# Exploring an antibody interface with molybdopterin converting factor subunit 1

The target, bacterial molybdopterin converting factor subunit 1: MKTVTIRYFAVLRERRGLAVEQKTTSCETVRELVDTLIAEHRLGLPSALIRVAIDHEFVDPADPLQEGSELVLIPPVAGG

The starting antibody Fv: VH: QITLKESGPTLVKPTQTLTLTCTVSGFSVSLYSIHWIRQPPGKALEWLGVISRRGTKFYNAAFMSRLTITKDNSKNQVVLTMNNMDPVDTATYYCAREEFSILSLDYWGQGTLVTVSS VL: DIQMTQSPSSLSASVGDRVTITCKASQDILEILAWYQQKPGKAPKLLIYDSDDRATGVPDRFSGSGYGTDFTFTISSLQPEDIATYFCQQSFKAPHTFGQGTKLEIK

In silico complex, binder last:
């Protein structure tokens, strides 16, 4: 089990009903965590449309989820 | 009490290297990102770069060829190094803490004015 | 780089006035925008984050709104201690650029 912090923006923040939370999870990858959050909170976007940043860098969904990670979830931005 | 303080030389000659140290208290640099920002006299704030809590660094491309940010978690310090200083680099230099839950700079140092002249 | 353009660059108002400052991003930044107050000779102080959330201890006369590219900062009833320069900053994409600032003076 690992504890992570998740920051939501835009439609993700609206649908989750809060901006930031801590979560204890057994997920092994970033993708597994995002999929879990979508299902648990009915976020309404496929995980392929959500970018994740850790430490100011966008990460690969296959990257391992590490203890104490702080994840920023970025939904699609509006096109021009 | 959360504080950040910039220290280093206040006068630097052109072409010299500037080294500034941000010493923090009331929190650990191992848990928060630290940003460097400068403000030339009477002008806007310029973002220089950030070092994340884990040590990942991002620099403004305008400065990246001569800018280095490092930290020492055991001393609770973050260091800015800027090579080849020029009179246009005269500014007040700030370090500031980013709180992840707000993604904004919630605490700033008082700043230190660095003058670059012959 | 994302440019942040503030309007106006300066303004003068009376105590008790409603003051409005705008900030425009050159591209969509969602709500990832902060407002800072910088009093003369002092470091900036965070007032608003996430476009419309007040930082701890900030009086409720300060407010923000906006999403995407167009953002507004409002002081509902100007006080003498609000003499300062106000800056917006985006944190959506590095470099985390600031607006050029709005200098506020009391008549």
């Amino acid at each position: 089990m690992k504890t992570v912090t998740i920051r939501y923006f835009a439609v993700l923040r609206e649908r989750r009903g809060l901006a930031v939370e801590q979560k204890t999870t057994s997920c092994e990858t970033v993708r597994e965590l995002v999929d879990t959050l979508i299902a648990e909170h009915r976020l309404g976007l496929p995980s392929a449309l959500i970018r994740v940043a850790i430490d100011h860098e966008f990460v690969d969904p296959a990257d391992p989820l590490q203890e104490g990670s702080e994840l920023v979830l970025i939904p699609p931005v509006a096109g021009g | 009490q959360i504080t950040l303080k910039e220290s280093g030389p206040t006068l630097v000659k052109p072409t010299q290297t500037l080294t500034l140290t941000c010493t923090v208290s009331g929190f650990s640099v191992s848990l928060y990102s630290i940003h460097w920002i400068r403000q030339p006299p009477g002008k806007a704030l310029e973002w220089l770069g950030v070092i994340s809590r884990r040590g990942t660094k991002f620099y403004n491309a305008a400065f990246m060829s001569r800018l280095t940010i490092t930290k020492d978690n055991s001393k609770n310090q973050v260091v800015l190094t800027m090579n080849n200083m020029d009179p246009v680099d005269t500014a007040t230099y700030y370090c500031a803490r980013e709180e992840f839950s707000i993604l904004s700079l919630d605490y700033w140092g008082q700043g230190t004015l660095v003058t670059v002249s012959s | 780089d994302i440019q942040m353009t503030q309007s106006p660059s300066s303004l003068s108002a009376s105590v008790g006035d409603r003051v409005t400052i705008t900030c425009k991003a050159s591209q969509d930044i969602l709500e990832i925008l902060a407002w800072y107050q910088q009093k003369p000779g002092k470091a900036p102080k965070l007032l608003i984050y996430d476009s419309d959330d007040r930082a701890t201890g900030v009086p409720d006369r300060f407010s923000g709104s906006g999403y995407g590219t167009d953002f507004t900062f409002t002081i509902s009833s100007l006080q003498p201690e609000d003499i300062a320069t106000y800056f917006c900053q985006q944190s959506f994409k590095a470099p985390h650029t600031f607006g050029q600032g709005t200098k506020l003076e009391i008549k």

The site spans several target strands and their neighbouring loops. It offers a hydrophobic surface around F9, V72, I74 and V77, positive charges at R7 and the helical residue R13, and a largely acidic patch made of D55, H56, E57 and E70.

Antibody residues carry the prefix HC (heavy chain) or LC (light chain), and unprefixed residues belong to the target. Numbering is sequential along each chain. Each candidate is compared with the template, the best design so far. All structures and binding outcomes here are computed rather than measured.

## LC D53E

Is the LC D53E candidate worse at binding than the template?

Prediction: No, it is about equivalent.

LC D53, in CDR-L2, forms a salt bridge with R13. Glutamate keeps both the charge and the bridge, so there seems to be room for its extra methylene but little to gain from it. The template keeps aspartate.

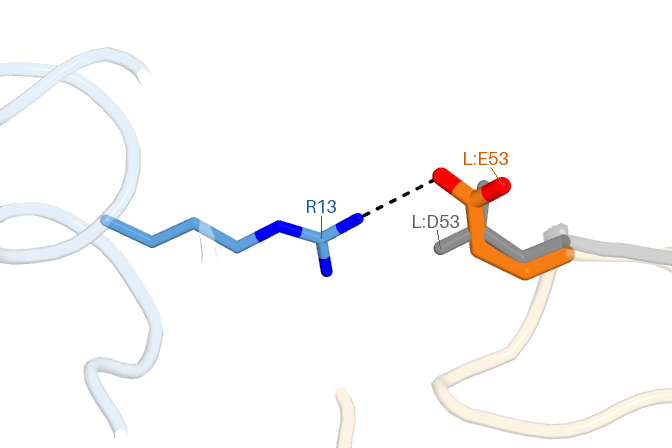
LC D53E beside target R13, with the old side chain in gray, the new one in orange and the target in blue. The close-ups each come from a single predicted structure, whose polar contacts are dashed; the description keeps to bonds found in a majority of the models.

## LC E31W

If LC E31W goes into the antibody, is the complex more or less stable?

Prediction: Far less stable.

LC E31, in CDR-L1, does three jobs: it rests against F9, hydrogen-bonds to the A10 backbone and pairs with R13. With tryptophan, no reliable binding arrangement emerges. The large, neutral ring cannot form the salt bridge and may crowd the site. The change is dropped.

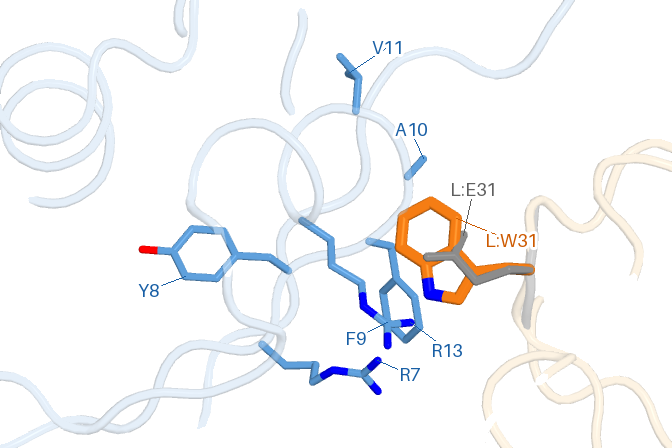
LC E31W overlaid on the template's pose, near target F9, A10 and R13.

## HC S52D

Quick question: does HC S52D make the antibody bind better?

Prediction: No, it binds much worse.

HC S52, in CDR-H2, sits against D55. The aspartate candidate cannot be placed on the target with confidence, plausibly because it would bring two negative charges together. Serine stays.

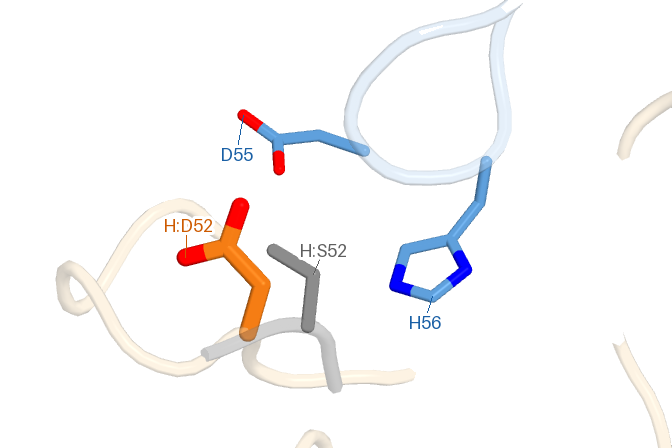
HC S52D with target D55 and H56.

## HC L103F

How would you characterise the binding outcome of HC L103F?

Prediction: Improved binding.

This CDR-H3 position contacts F9 and V72 both before and after the change. Phenylalanine's broader, flat face probably covers that hydrophobic surface more fully and may favor ring-to-ring contact with F9. HC L103F joins the template.

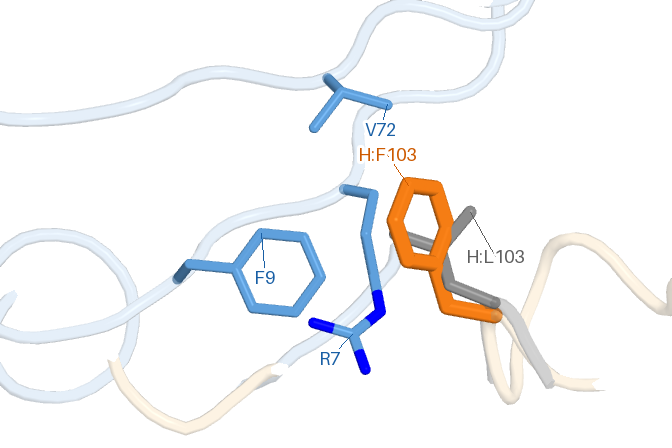
HC L103F with target R7, F9 and V72.

## LC E31D

What is the verdict on LC E31D: a help, a hindrance or neither?

Prediction: A major hindrance to binding.

Aspartate preserves the charge but is one carbon shorter. Where glutamate engages F9, A10 and R13, it only grazes them, suggesting that reach matters in this template. Across the interface, HC R54 also loses a hydrogen bond to Q66. The template is unchanged.

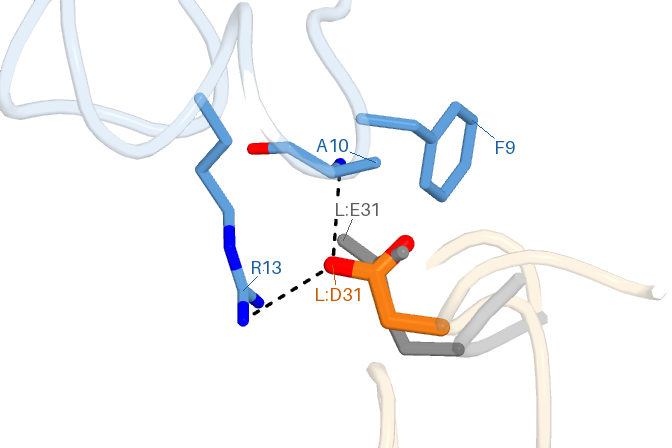
LC E31D with target F9, A10 and R13.

## LC I32M

Is binding diminished in the LC I32M candidate?

Prediction: No, it is enhanced.

Isoleucine and methionine both lean on F9 from CDR-L1, and elsewhere HC F58 loses contact with H56, so the contacts alone do not explain the gain. An unbranched, flexible methionine may simply settle around the ring more comfortably. LC I32M is carried forward alongside HC L103F.

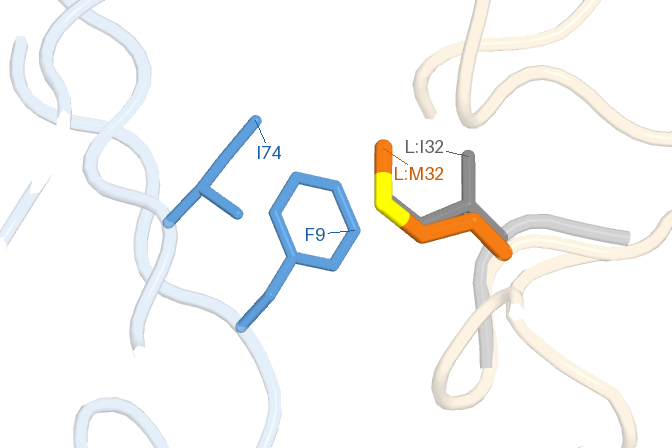
LC I32M with target F9 and I74.

## LC E31D beside LC M32

With methionine next door, is the LC E31D candidate worse at binding than the template?

Prediction: Yes, it is worse.

This time aspartate keeps the A10 backbone hydrogen bond and the R13 salt bridge, while its packing shifts from F9 to A10. LC D52 gains a bridge to R13, and HC F58 regains H56. The penalty is smaller than before, perhaps because the polar contacts survive, but glutamate stays.

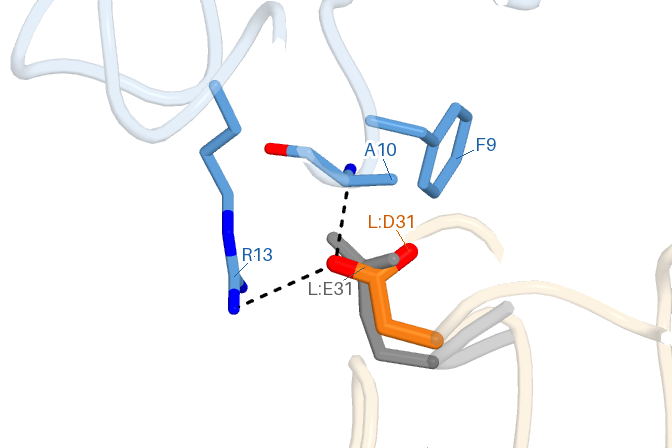
LC E31D in the LC M32 template, with target F9, A10 and R13.

## HC F100L/LC L30F

Does HC F100L/LC L30F leave the complex more or less stable?

Prediction: Much less stable.

In the template, HC F100 of CDR-H3 lies across T5, R7, E70 and V72, while LC L30 of CDR-L1 nestles among A10, P75 and V77. The candidate has no dependable docked structure. Shrinking the first side chain could cost coverage, and enlarging the second could cause crowding, but the effects cannot be separated. Neither change is kept.

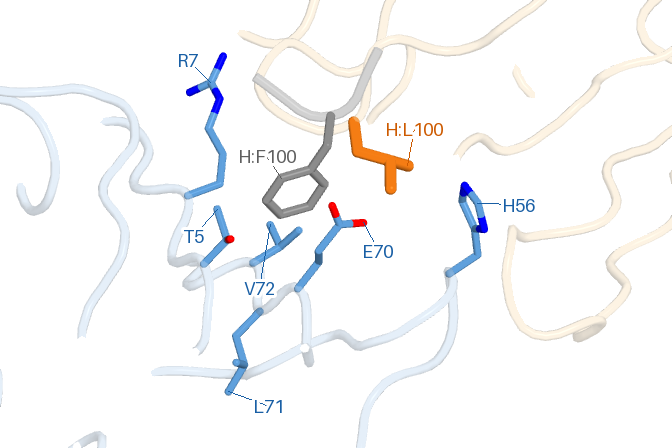
HC F100L overlaid on the template's pose, near target T5, R7, E70 and V72.

## HC F100D/HC S101V

Does HC F100D/HC S101V make the antibody bind better?

Prediction: No, binding falls sharply.

The broad contact made by HC F100 is flanked by HC S101, which touches V20 and hydrogen-bonds to R7 through its own backbone. With both replaced, the antibody's placement becomes uncertain. Aspartate removes the ring and would put a negative charge near E70, while branched valine may distort the loop. Either could be responsible, and both are discarded.

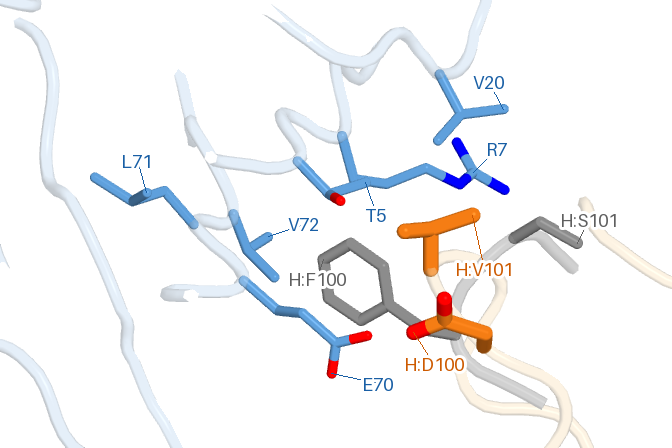
HC F100D/HC S101V overlaid on the template's pose, near target T5, R7, V20, E70 and V72.

## LC D50G

What is the binding outcome of LC D50G?

Prediction: Severely impaired binding.

From CDR-L2, LC D50 forms salt bridges with both R7 and R13. Glycine makes no lasting contact, and the bridge from LC D53 to R13 disappears too. The aspartate appears to anchor a wider network of charges, although glycine may also loosen the loop. LC D50 remains.

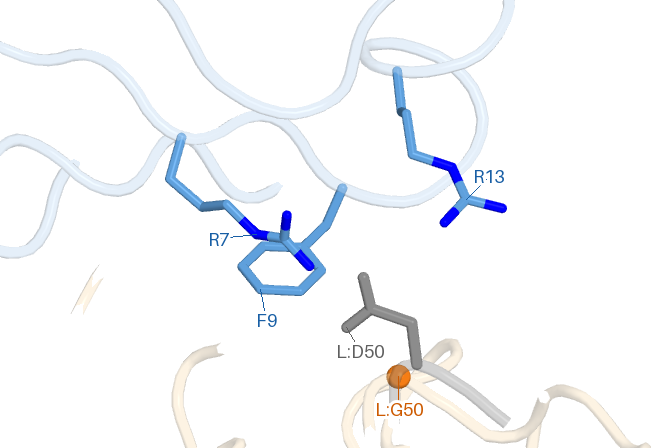
LC D50G with target R7, F9 and R13.

## LC A94L

Is LC A94L a help, a hindrance or neither for binding?

Prediction: A help.

Alanine at this CDR-L3 position has no consistent contact with the target, whereas leucine reaches H56. The packing around that histidine rearranges, with HC F58 gaining contact and HC V50 losing it. The longer side chain probably fills spare space at the interface. LC A94L enters the template.

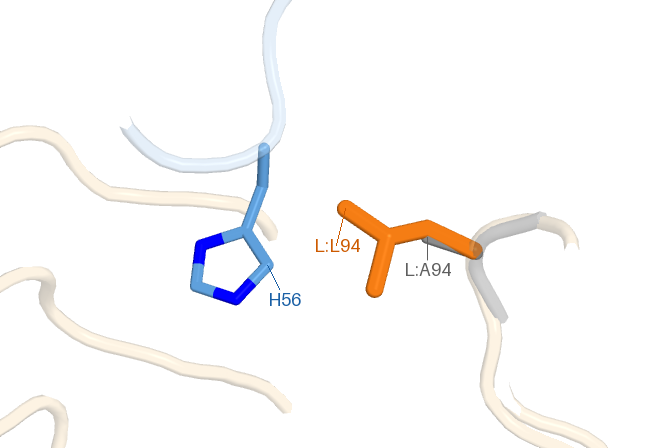
LC A94L with target H56.

## HC S33Y

Does HC S33Y diminish binding?

Prediction: Yes, greatly.

HC S33, in CDR-H1, only brushes H56. Tyrosine presses against D55 and H56 and hydrogen-bonds to D55, but its neighbours shift. HC F58 trades H56 for D55, HC F103 picks up H56, and packing is lost between HC R54 and D55 and between HC F100 and L71. The bulky ring may disturb a good fit more than its new contacts can repay. Serine is retained.

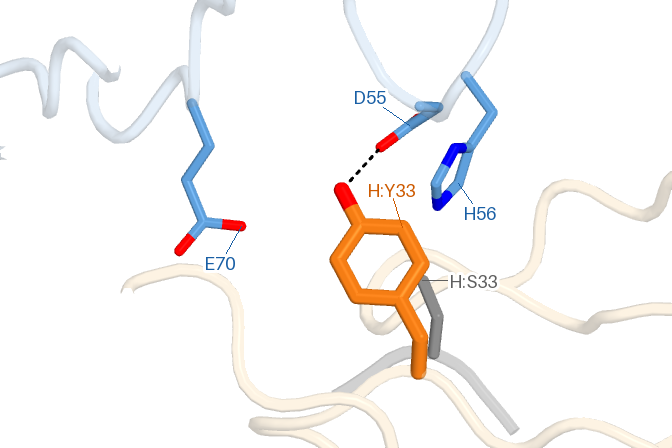
HC S33Y with target D55, H56 and E70.

## LC Q27I/LC M32F

Is the LC Q27I/LC M32F candidate a worse binder than the template?

Prediction: Yes, far worse.

Both positions lie in CDR-L1, where LC Q27 skims G80 and LC M32 rests on F9. The pair yields no trustworthy bound arrangement. A rigid ring may fit poorly where methionine can bend, though the isoleucine could also contribute. Neither change goes forward.

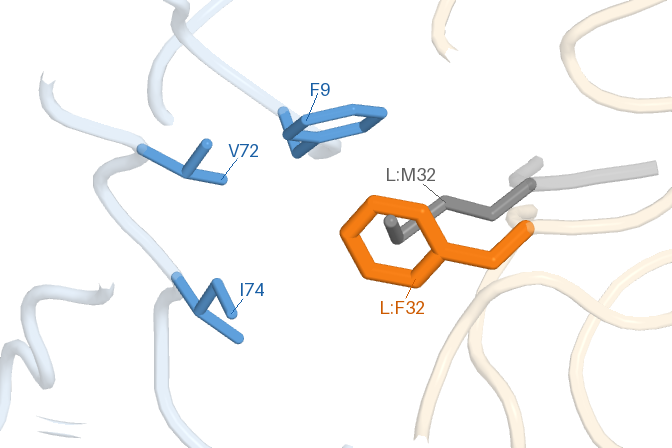
LC M32F with target F9, V72 and I74.

## HC R54Y/LC E31M

With HC R54Y/LC E31M in place, is the complex more or less stable?

Prediction: Far less stable.

This pair removes two charges that form salt bridges in the template: HC R54, in CDR-H2, pairs with D55, and LC E31 with R13. No convincing pose results. Lost charge pairing is a likely reason, but each change's share is unknown. The template stands.

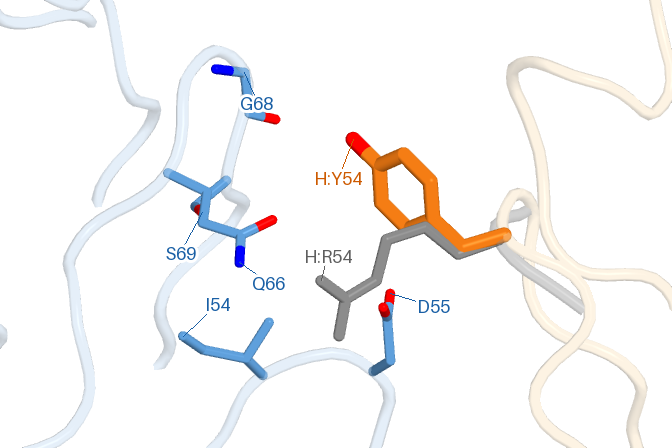
HC R54Y overlaid on the template's pose, near target D55, Q66 and G68.

## HC F58H/LC E31D

Quick question: does HC F58H/LC E31D make the antibody bind better?

Prediction: Yes, binding goes up.

In CDR-H2, histidine keeps phenylalanine's contacts with H56 and E57, and its polar ring adds a hydrogen bond to the D55 backbone. LC D31 preserves all three of glutamate's interactions and also packs against A10. Elsewhere, HC R54 hydrogen-bonds to the G68 backbone, the HC F100 backbone bonds to R7, and HC T56 reaches E57, while LC L94 loses H56.

LC E31D alone is predicted to weaken binding in two earlier templates, so it is tempting to credit histidine. However, HC F58H is never tried alone, and the template has since acquired LC L94. The gain belongs to the pair in this setting, and both changes are kept.

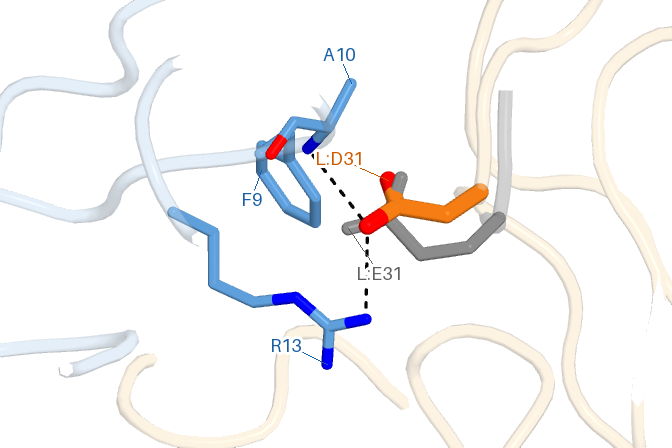
LC E31D from the paired candidate, with target F9, A10 and R13.

## The resulting design

The best design overall carries HC F58H/HC L103F/LC E31D/LC I32M/LC A94L. It is predicted to bind far better than the starting antibody, with a confidently modelled interface.

Its sequence: VH: QITLKESGPTLVKPTQTLTLTCTVSGFSVSLYSIHWIRQPPGKALEWLGVISRRGTKHYNAAFMSRLTITKDNSKNQVVLTMNNMDPVDTATYYCAREEFSIFSLDYWGQGTLVTVSS VL: DIQMTQSPSSLSASVGDRVTITCKASQDILDMLAWYQQKPGKAPKLLIYDSDDRATGVPDRFSGSGYGTDFTFTISSLQPEDIATYFCQQSFKLPHTFGQGTKLEIK

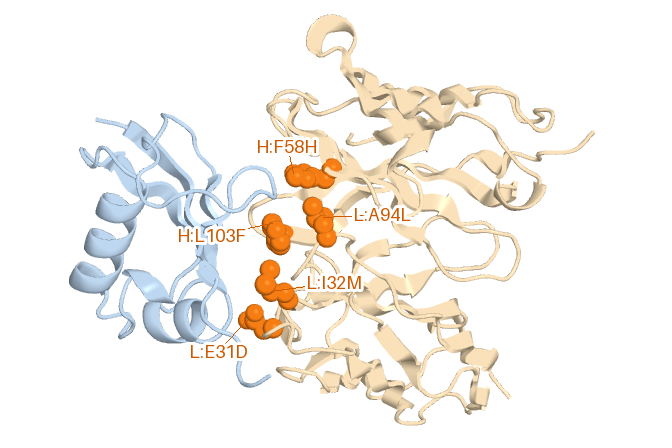
The whole final complex, with the target in pale blue, the antibody in pale orange and the changed side chains as orange spheres.

## What this target wants

On the hydrophobic surface, the predictions favor closely fitted nonpolar side chains: aromatic HC F100 across the strands, aromatic HC F103 on F9 and V72, and flexible LC M32 beside F9. LC L30 and LC F92 cover V77.

Around R7 and R13, they favor acids. LC D50 bridges both arginines, and LC position 53 accepts either aspartate or glutamate. LC position 31 also suits an acid, with aspartate coming out ahead only alongside HC F58H in the template containing LC L94.

Near D55, H56 and E70, the favored design keeps small serines at HC 33 and HC 52, arginines at HC 53 and HC 54, and a hydrogen-bonding ring at HC 58. Leucine is preferred to alanine at LC 94, although its contact with H56 does not persist in the final model.

The predictions argue against placing an acid next to D55, stripping the acids that face R7 and R13, or putting large rings at HC 33 and LC 31. Even a side chain that adds contacts can lower predicted binding, so each change needs to be judged together with its neighbours.